# Substitutions in a nanobody against a Spirochaetota carrier domain-containing protein

The target was a carrier domain-containing protein from Spirochaetota.

Target sequence: MNPSEKDIEQFIIIRDIISKVTKINKDEIMINSRLYEELKVDPFYSAEIKLLIEEAFHVAINDIEVMNVANIRDIIEIVNEYLQSPDSDFD

Starting nanobody, numbered sequentially along the chain: QVQLQESGGGLVQAGGSLRLSCKASGITRHIYLTTWYRQAPGKERELVALITGAGYPVTVDSVKGRFTISRDNVQNTVYLEMNNLKPEDTAVYYCNAQEGRRDARYWGQGTQVTVSS

Predicted structure:
């Protein structure tokens, strides 16, 4: 499976989480959509979104990294870095 | 090396139900994502549903409300429960699993689902 297919799977999960928390329609959420400027995601929801992503992928994401996120592609990059780390496996 | 065995396919009338199974054996590390794909003749393979190792399930809109994905960690099996089947659900269904953290991916051989009107 090529890297673009892997990104699609992770995008679908993260988009689903964002849509459920924020009630933004999934069809409006693209991989490069700017979360705060374009989608108008209320920063109040960012802690819940982070927790759900951590639970979904069994990762622990640094709060500072979350603050620098502009779009879903940034989230995918963070998650992939944790998934490749031998010490981040909760199982 | 992980090996995947799909089962549960078959011929069913429209409106009927099937439950597909994807049983994993030979696991040496955690399976963190299992995905069901389907491919109808003459069409591109399409994602249908996925579930993370933590149990977070997602289905695509075309099957939402009719298909449910779940996992049994004791049996190392992922299920795709398909209800209210339609002729357009006819396809070969494949499971794909990612083991570990370094892109180890495995495919099953596929199971045929045929929905007659």
């Amino acid at each position: 499976m090529n890297p673009s297919e892997k990104d699609i799977e992770q995008f679908i999960i993260i988009r689903d989480i964002i849509s459920k928390v924020t009630k933004i329609n999934k069809d409006e959420i693209m991989i490069n959509s700017r979360l705060y400027e374009e989608l108008k995601v209320d920063p109040f929801y960012s802690a819940e979104i982070k927790l759900l992503i951590e639970e979904a992928f069994h990762v622990a994401i640094n709060d500072i990294e979350v603050m620098n996120v502009a779009n879903i592609r940034d989230i995918i990059e963070i998650v992939n870095e944790y998934l490749q780390s031998p010490d981040s496996d909760f199982d | 090396q992980v090996q995947l065995q799909e089962s549960g396919g078959g011929l069913v009338q429209a409106g009927g139900s099937l439950r597909l199974s994807c049983k994993a054996s030979g696991i040496t590390r955690h399976i963190y994502l299992t995905t069901w794909y389907r491919q109808a003749p003459g069409k591109e393979r399409e994602l249908v549903a996925l579930i993370t190792g933590a149990g977070y399930p997602v289905t695509v809109d075309s099957v939402k409300g009719r298909f449910t994905i779940s996992r049994d960690n004791v049996q190392n099996t992922v299920y795709l429960e398909m209800n209210n089947l339609k002729p357009e659900d006819t396809a070969v269904y494949y499971c794909n699993a990612q083991e570990g953290r370094r892109d180890a991916r495995y495919w099953g051989q596929g199971t045929q689902v045929t929905v007659s009107s």

All structures and binding effects described here were computed rather than measured.

## 1. Leu33→His/Arg101→Glu/Arg105→Ser

In the starting binder, which served as the initial reference, CDR1 Leu33 lay against target Glu9. In CDR3, Arg101 touched target Leu83 and Ser88, while Arg105 touched target Met1 and formed a salt bridge with Glu9. With these substitutions, predicted binding suffered.

The candidate could not be placed reliably on the target. Serine cannot keep the salt bridge, and replacing both arginines may have been unfavorable against an acidic protein.

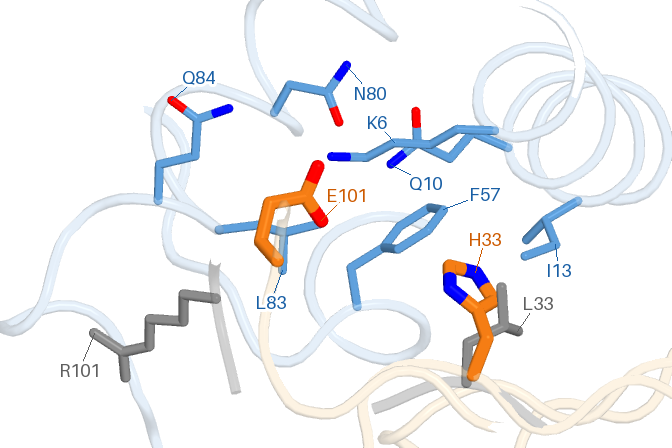
Arg101→Glu and Leu33→His overlaid on the reference pose near target Gln10, Ile13 and Leu83, with old side chains gray, new ones orange and target residues blue. In every panel, a dashed line is a polar contact in that particular model; some don't hold up in repeat predictions, and the text doesn't count them.

## 2. Arg29→His/Leu50→Phe/Asp103→Gly

Binder Arg29 had no persistent contact, CDR2 Leu50 rested against target Glu9 and Ile13, and Asp103 formed a salt bridge with target Lys6. The binder bearing these substitutions was predicted to stick less well than the reference.

No dependable pose emerged. A rigid phenyl ring may have fitted poorly where leucine met the target helix, although its effect was not isolated.

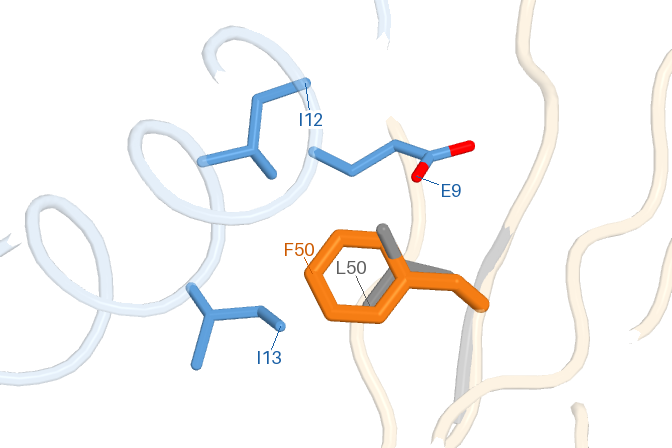
Leu50→Phe overlaid on the reference pose beside target Glu9, Ile12 and Ile13.

## 3. Thr52→Arg/Arg101→Ile

Binder Thr52, in CDR2, touched target Ala56 and hydrogen-bonded to its backbone, while Arg101 lay against target Leu83 and Ser88. The computed effect on binding was negative.

The binding mode was uncertain. Arginine was possibly too long to reproduce threonine's close backbone contact, and isoleucine lacked the reach and charge of Arg101.

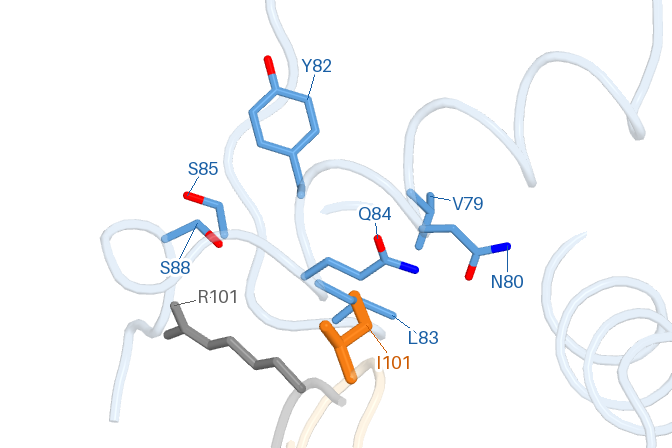
Arg101→Ile overlaid on the reference pose near target Leu83, Gln84 and Ser88.

## 4. Arg29→Ser/Tyr32→Arg/Gln98→Leu

Of these binder residues, only Tyr32 in CDR1 had a lasting contact, with target Leu83. For this candidate, modelled binding probably deteriorated.

Its position on the target was unresolved. Exchanging an aromatic ring for a charged side chain beside a leucine was a plausible cause.

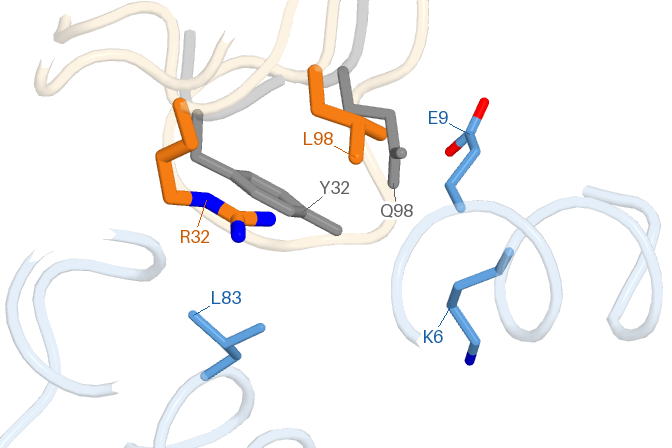
Tyr32→Arg and Gln98→Leu with target Lys6, Glu9 and Leu83.

## 5. Gly53→Tyr/Asp103→Ser

Binder Gly53, in CDR2, only grazed target His58, and Asp103 was paired with target Lys6. In predicted binding, these substitutions made the candidate far superior to the reference.

Tyr53 lay against target Phe90, whereas Ser103 had no regular partner. Binder His30 also gained contact with Phe90, and Arg101 reached target His58 and Asp87. Engaging the target's C-terminal tail, perhaps helped by removing a negative charge, apparently outweighed the lost salt bridge. Both substitutions were carried forward in the new reference.

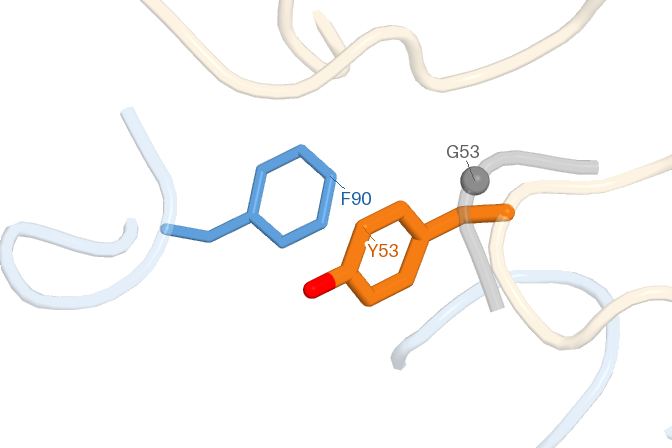
Gly53→Tyr with target Phe90.

## 6. Val58→Arg/Arg101→Tyr

Binder Val58, in CDR2, sat against target Ile12, Ile13 and Asp16. Arg101 now hydrogen-bonded to the backbone of target His58 and Ser85, bonded to Asp91 through its own backbone, and touched Leu83, Asp87 and Phe90. On substituting both, predicted binding suffered severely.

No credible complex was obtained. Arginine probably suited the isoleucine patch poorly, while tyrosine could hardly reproduce the hydrogen bonding of a guanidinium group.

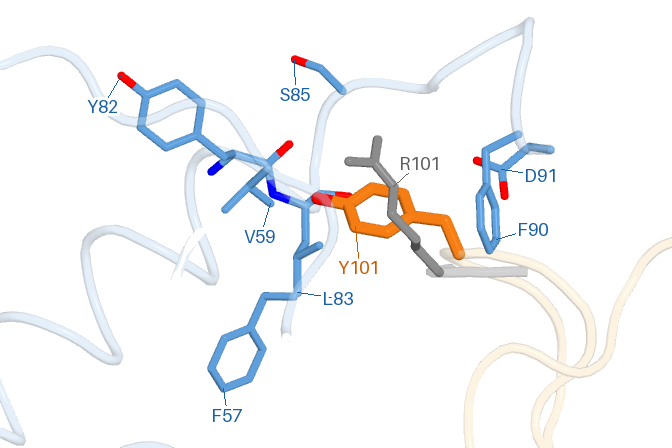
Arg101→Tyr overlaid on the reference pose near target Leu83, Ser85, Phe90 and Asp91.

## 7. His30→Pro/Arg101→Thr/Arg102→Asn

Binder His30 touched target Phe90, and Arg101 linked target His58 with the tail. Arg102 ran along target Leu83 to Pro86, hydrogen-bonding to the backbone of Leu83 and Gln84. This candidate was expected to hold the target less well than the reference.

In a shifted pose, Pro30 still met Phe90, but Thr101 only brushed the target and Asn102 had no stable contact. Binder Tyr32 traded Phe90 for Leu83, and Thr35 lost its hydrogen bond to target Glu9. The shorter CDR3 side chains presumably could not hold the end of the target's last helix.

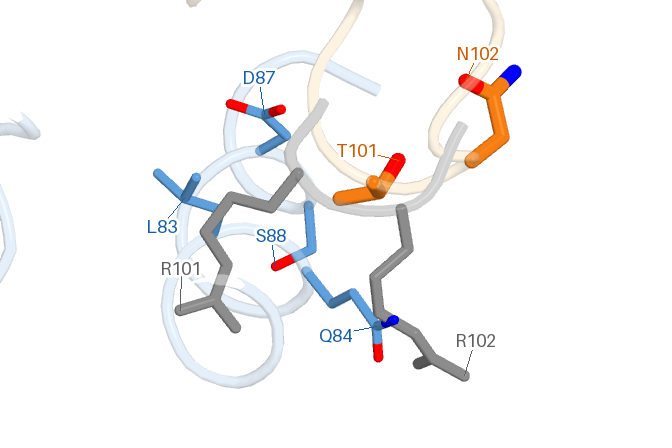
Arg101→Thr and Arg102→Asn near target Leu83, Gln84, Asp87 and Ser88, with the reference overlaid on the new pose.

## 8. Gln98→Leu/Arg105→Lys

Binder Gln98 had no consistent partner, while Arg105 touched target Met1 and paired with Glu9. The predicted effect on binding was strongly negative.

Lys105 kept the salt bridge and engaged target Lys6, and Leu98 grazed Gln10. However, the pose moved: binder framework residue Tyr37 lost target Met1 and Glu5, and Arg45 lost its salt bridge with Glu5. Conserving the charge at position 105 was apparently insufficient to preserve these contacts, though Leu98 may have contributed.

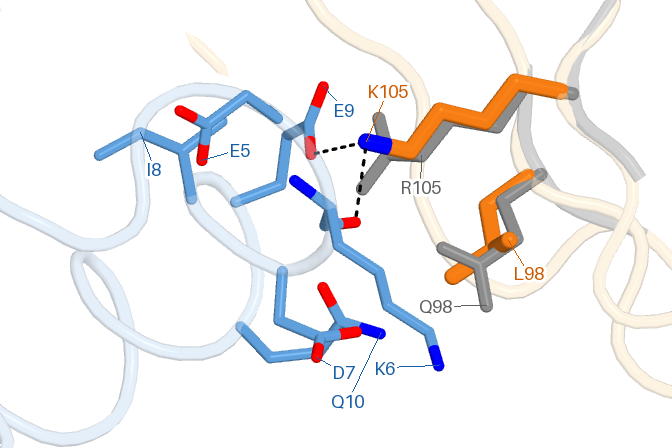
Arg105→Lys and Gln98→Leu near target Glu5, Lys6, Glu9 and Gln10, with the reference overlaid on the new pose.

## 9. Leu33→Phe/Val58→Ile

Binder Leu33 now made only glancing contact with target Glu9, and Val58 met target Ile12, Ile13 and Asp16. For this candidate, computed binding probably deteriorated sharply.

The model gave no trustworthy placement. Both replacements were hydrophobic but larger, suggesting limited room against the target's first helix.

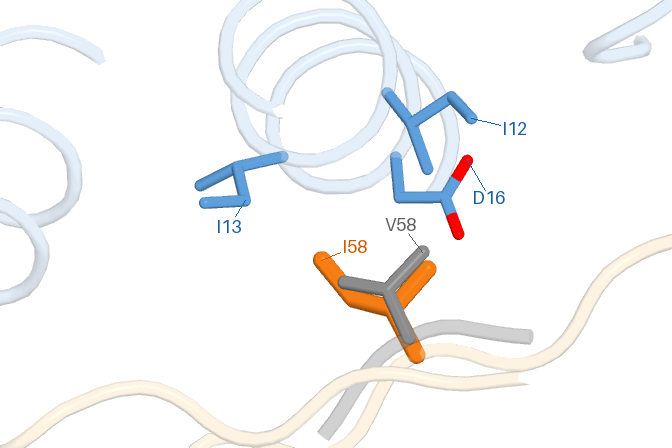
Val58→Ile with target Ile12, Ile13 and Asp16.

## 10. His30→Ile/Val58→Ile

Binder His30 rested against target Phe90, and Val58 against Ile12, Ile13 and Asp16. In predicted binding, these substitutions made the candidate far inferior to the reference.

The pose was again indeterminate. Sharing Ile58 with the preceding candidate hinted that even an extra methylene group was unwelcome there, but that substitution was never tested alone.

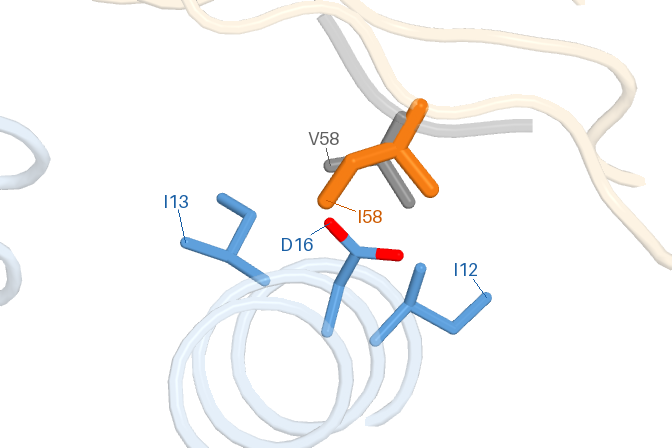
Val58→Ile beside target Ile12, Ile13 and Asp16.

## 11. Leu33→Tyr/Gly100→Ser/Arg102→Asn

Binder Leu33 lightly touched target Glu9, Gly100 skimmed Phe90 and Asp91, and Arg102 bonded to the backbone of Leu83 and Gln84. With these substitutions, modelled binding suffered greatly.

No convincing arrangement was found. As with histidine and phenylalanine, a ring at position 33 may have been hard to accommodate. Shortening Arg102 or losing the flexibility of Gly100 could also have mattered.

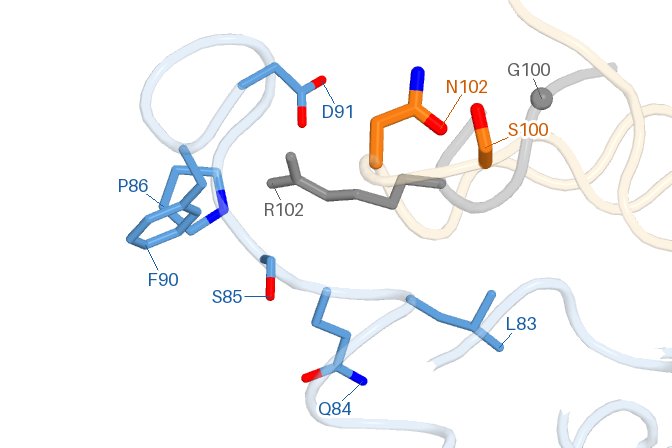
Arg102→Asn and Gly100→Ser with target Leu83 to Pro86, Phe90 and Asp91.

## 12. Leu33→Lys/Arg102→Lys/Arg105→Tyr

Binder Leu33 lay at the edge of target Glu9, Arg105 formed a salt bridge with that residue, and Arg102 followed target Leu83 to Pro86. The candidate was predicted to stick far less well than the reference.

Lys33 formed its own salt bridge with Glu9 and touched target Ile13, while Tyr105 met Met1 and Lys6. Lys102 retained only faint contacts, and binder Arg101 lost target Ser85 and Asp87. Relocating the salt bridge seemingly did not compensate for the looser hold of CDR3.

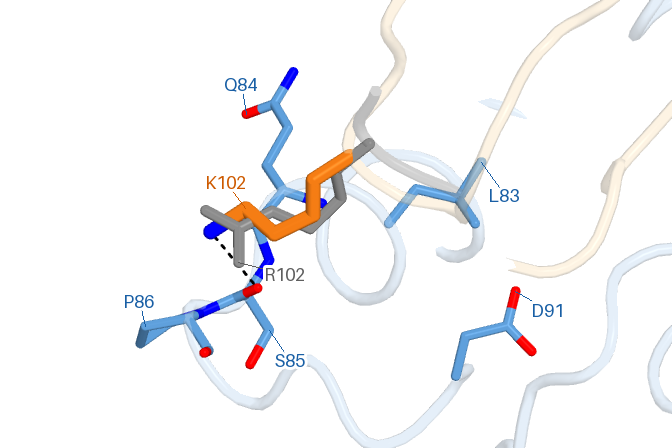
Arg102→Lys with target Leu83 to Pro86 and Asp91.

## 13. Tyr32→Lys/Arg102→Gly

Binder Tyr32 lay against target Phe57 and Phe90 and hydrogen-bonded to the Phe57 backbone. Arg102 bonded to the backbone of target Leu83 and Gln84. The computed effect on binding was markedly negative.

The candidate had no well-defined pose. Lysine was probably a poor partner for the phenylalanines, and glycine left no side chain to reach the helix end.

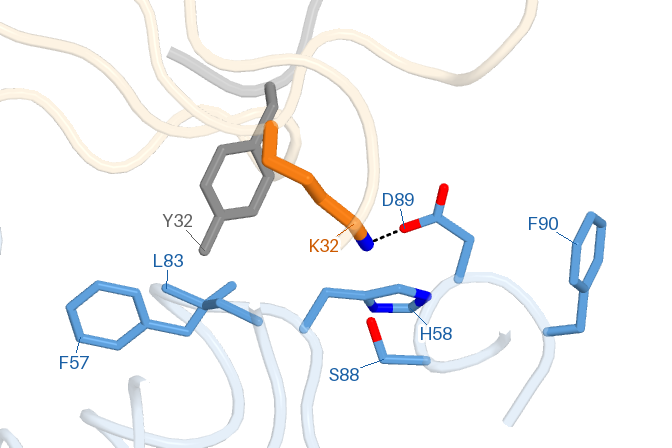
Tyr32→Lys near target Phe57, Leu83 and Phe90.

## 14. Tyr32→Leu/Thr35→Gln

Binder Tyr32 contacted target Phe57 and Phe90, and Thr35 hydrogen-bonded to target Glu9. For this candidate, predicted binding probably deteriorated substantially.

The complex could not be modelled with confidence. Together with the arginine and lysine candidates, this suggested that position 32 favored tyrosine's ring and hydroxyl over hydrophobicity alone. The longer Gln35 might also have crowded Glu9.

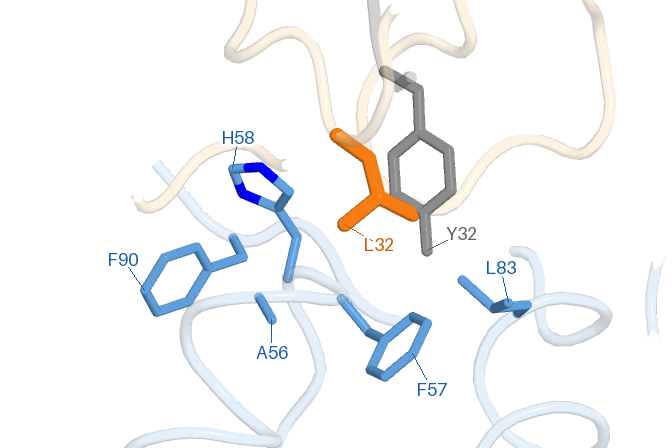
Tyr32→Leu near target Phe57, Leu83 and Phe90.

## 15. Tyr56→Glu/Val58→Tyr/Arg105→Gln

Binder Tyr56 hydrogen-bonded to target Asp16 and touched Ile17, Val58 covered Ile12 and Ile13, and Arg105 paired with Glu9. In computed binding, these substitutions made the candidate much inferior to the reference.

No reliable pose resulted. Glu56 would have put a negative charge near Asp16, Tyr58 would have added bulk, and Gln105 could not form a salt bridge. Any of these might have been responsible.

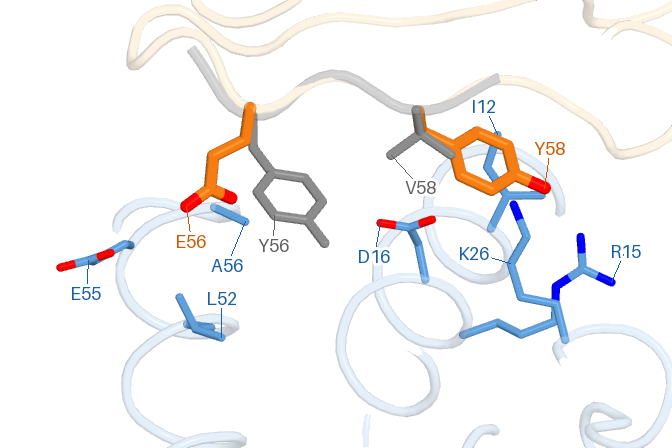
Tyr56→Glu and Val58→Tyr overlaid on the reference pose near target Ile12, Asp16 and Ala56.

## 16. Leu33→Ile/Leu50→Met

Binder Leu33 grazed target Glu9, while Leu50 lay across Glu9, Ile12 and Ile13. With these substitutions, predicted binding suffered.

Met50 kept the same partners, and Ile33 contacted target Glu9, Gln10 and Ile13. The pose shifted, with binder Tyr32 leaving target Phe57 for Leu83 and Thr35 losing its hydrogen bond to Glu9. The added contact at position 33 may thus have come at its neighbors' expense.

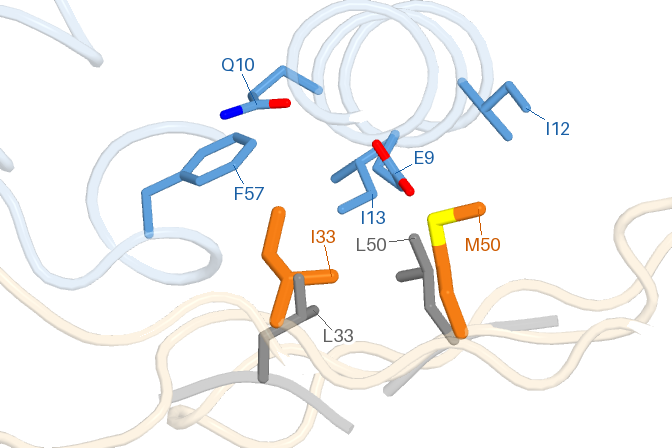
Leu50→Met and Leu33→Ile with target Glu9, Gln10, Ile12, Ile13 and Phe57.

## 17. Tyr53→Arg/Gln98→Val/Glu99→Asp

Binder Tyr53 rested against target Phe90, while Gln98 and Glu99 had no sustained contacts. The binder bearing these substitutions was predicted to stick better than the reference.

Arg53 kept the Phe90 contact, and Val98 and Asp99 found no steady partners. As the pose shifted, binder Arg29 formed a backbone-to-backbone hydrogen bond with Phe90, and His30 left Phe90 to hydrogen-bond with target Asp89. Binder Tyr32 and Thr35 lost their hydrogen bonds to Phe57 and Glu9, respectively. A positive charge near the acidic tail may have helped, but the contacts did not single out a cause. All three substitutions were retained.

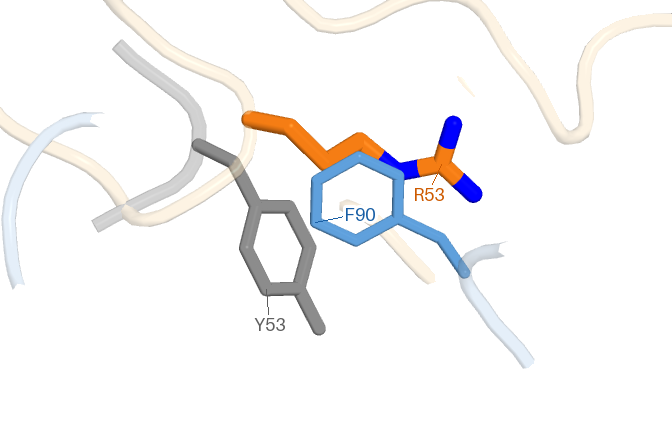
Tyr53→Arg with target Phe90.

## The best design and the target's preferences

Candidate 17 was the best overall, with a confidently modelled interface and predicted binding far better than at the start. Its net changes were Gly53→Arg/Gln98→Val/Glu99→Asp/Asp103→Ser.

Final sequence: QVQLQESGGGLVQAGGSLRLSCKASGITRHIYLTTWYRQAPGKERELVALITRAGYPVTVDSVKGRFTISRDNVQNTVYLEMNNLKPEDTAVYYCNAVDGRRSARYWGQGTQVTVSS

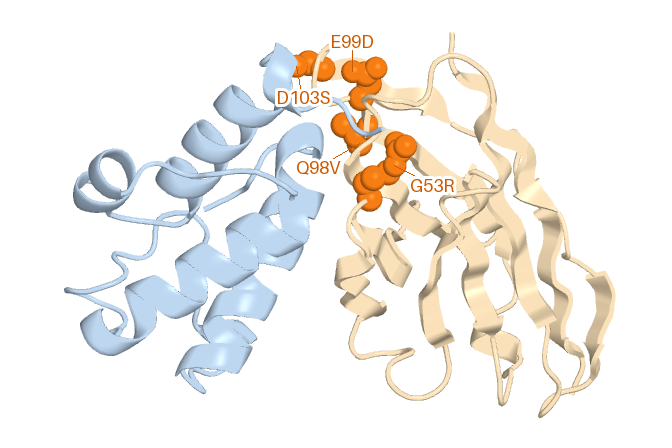
The final complex, with the target pale blue, the binder pale orange and side chains that differ from the start as orange spheres.

Because substitutions always came in groups, preferences at single positions remained inferences. On the target's first helix, the predictions favored aliphatic binder residues (Leu47, Leu50 and a compact Val58) over Ile12 and Ile13. They also favored polar partners for its acidic residues: binder Arg45 for Glu5, Arg105 and Tyr37 for Glu9, and Tyr56 for Asp16. Nearby, binder Thr52 bonded to the backbone of target Ala56, and Asp61 paired with target Lys26.

Both predicted gains involved the target's tail. There the models favored tyrosine or arginine at binder position 53 against Phe90, His30 bonding to Asp89, and Tyr32 against Phe57, Leu83 and Phe90. In the final CDR3, Arg101 paired with target Asp89 and bonded to the Gln84 backbone, while Ser103 also hydrogen-bonded to Gln84.

The predictions argued against rings at binder position 33, anything larger than valine at 58, and replacing Tyr32. They also disfavored replacing Arg101, Arg102 or Arg105, even with lysine at the latter two, although Arg102 was no longer among the final contacts. Overall, they favored keeping the close fit on the helix while offering the acidic tail positive charge, hydrogen bonds and a broad side chain against Phe90.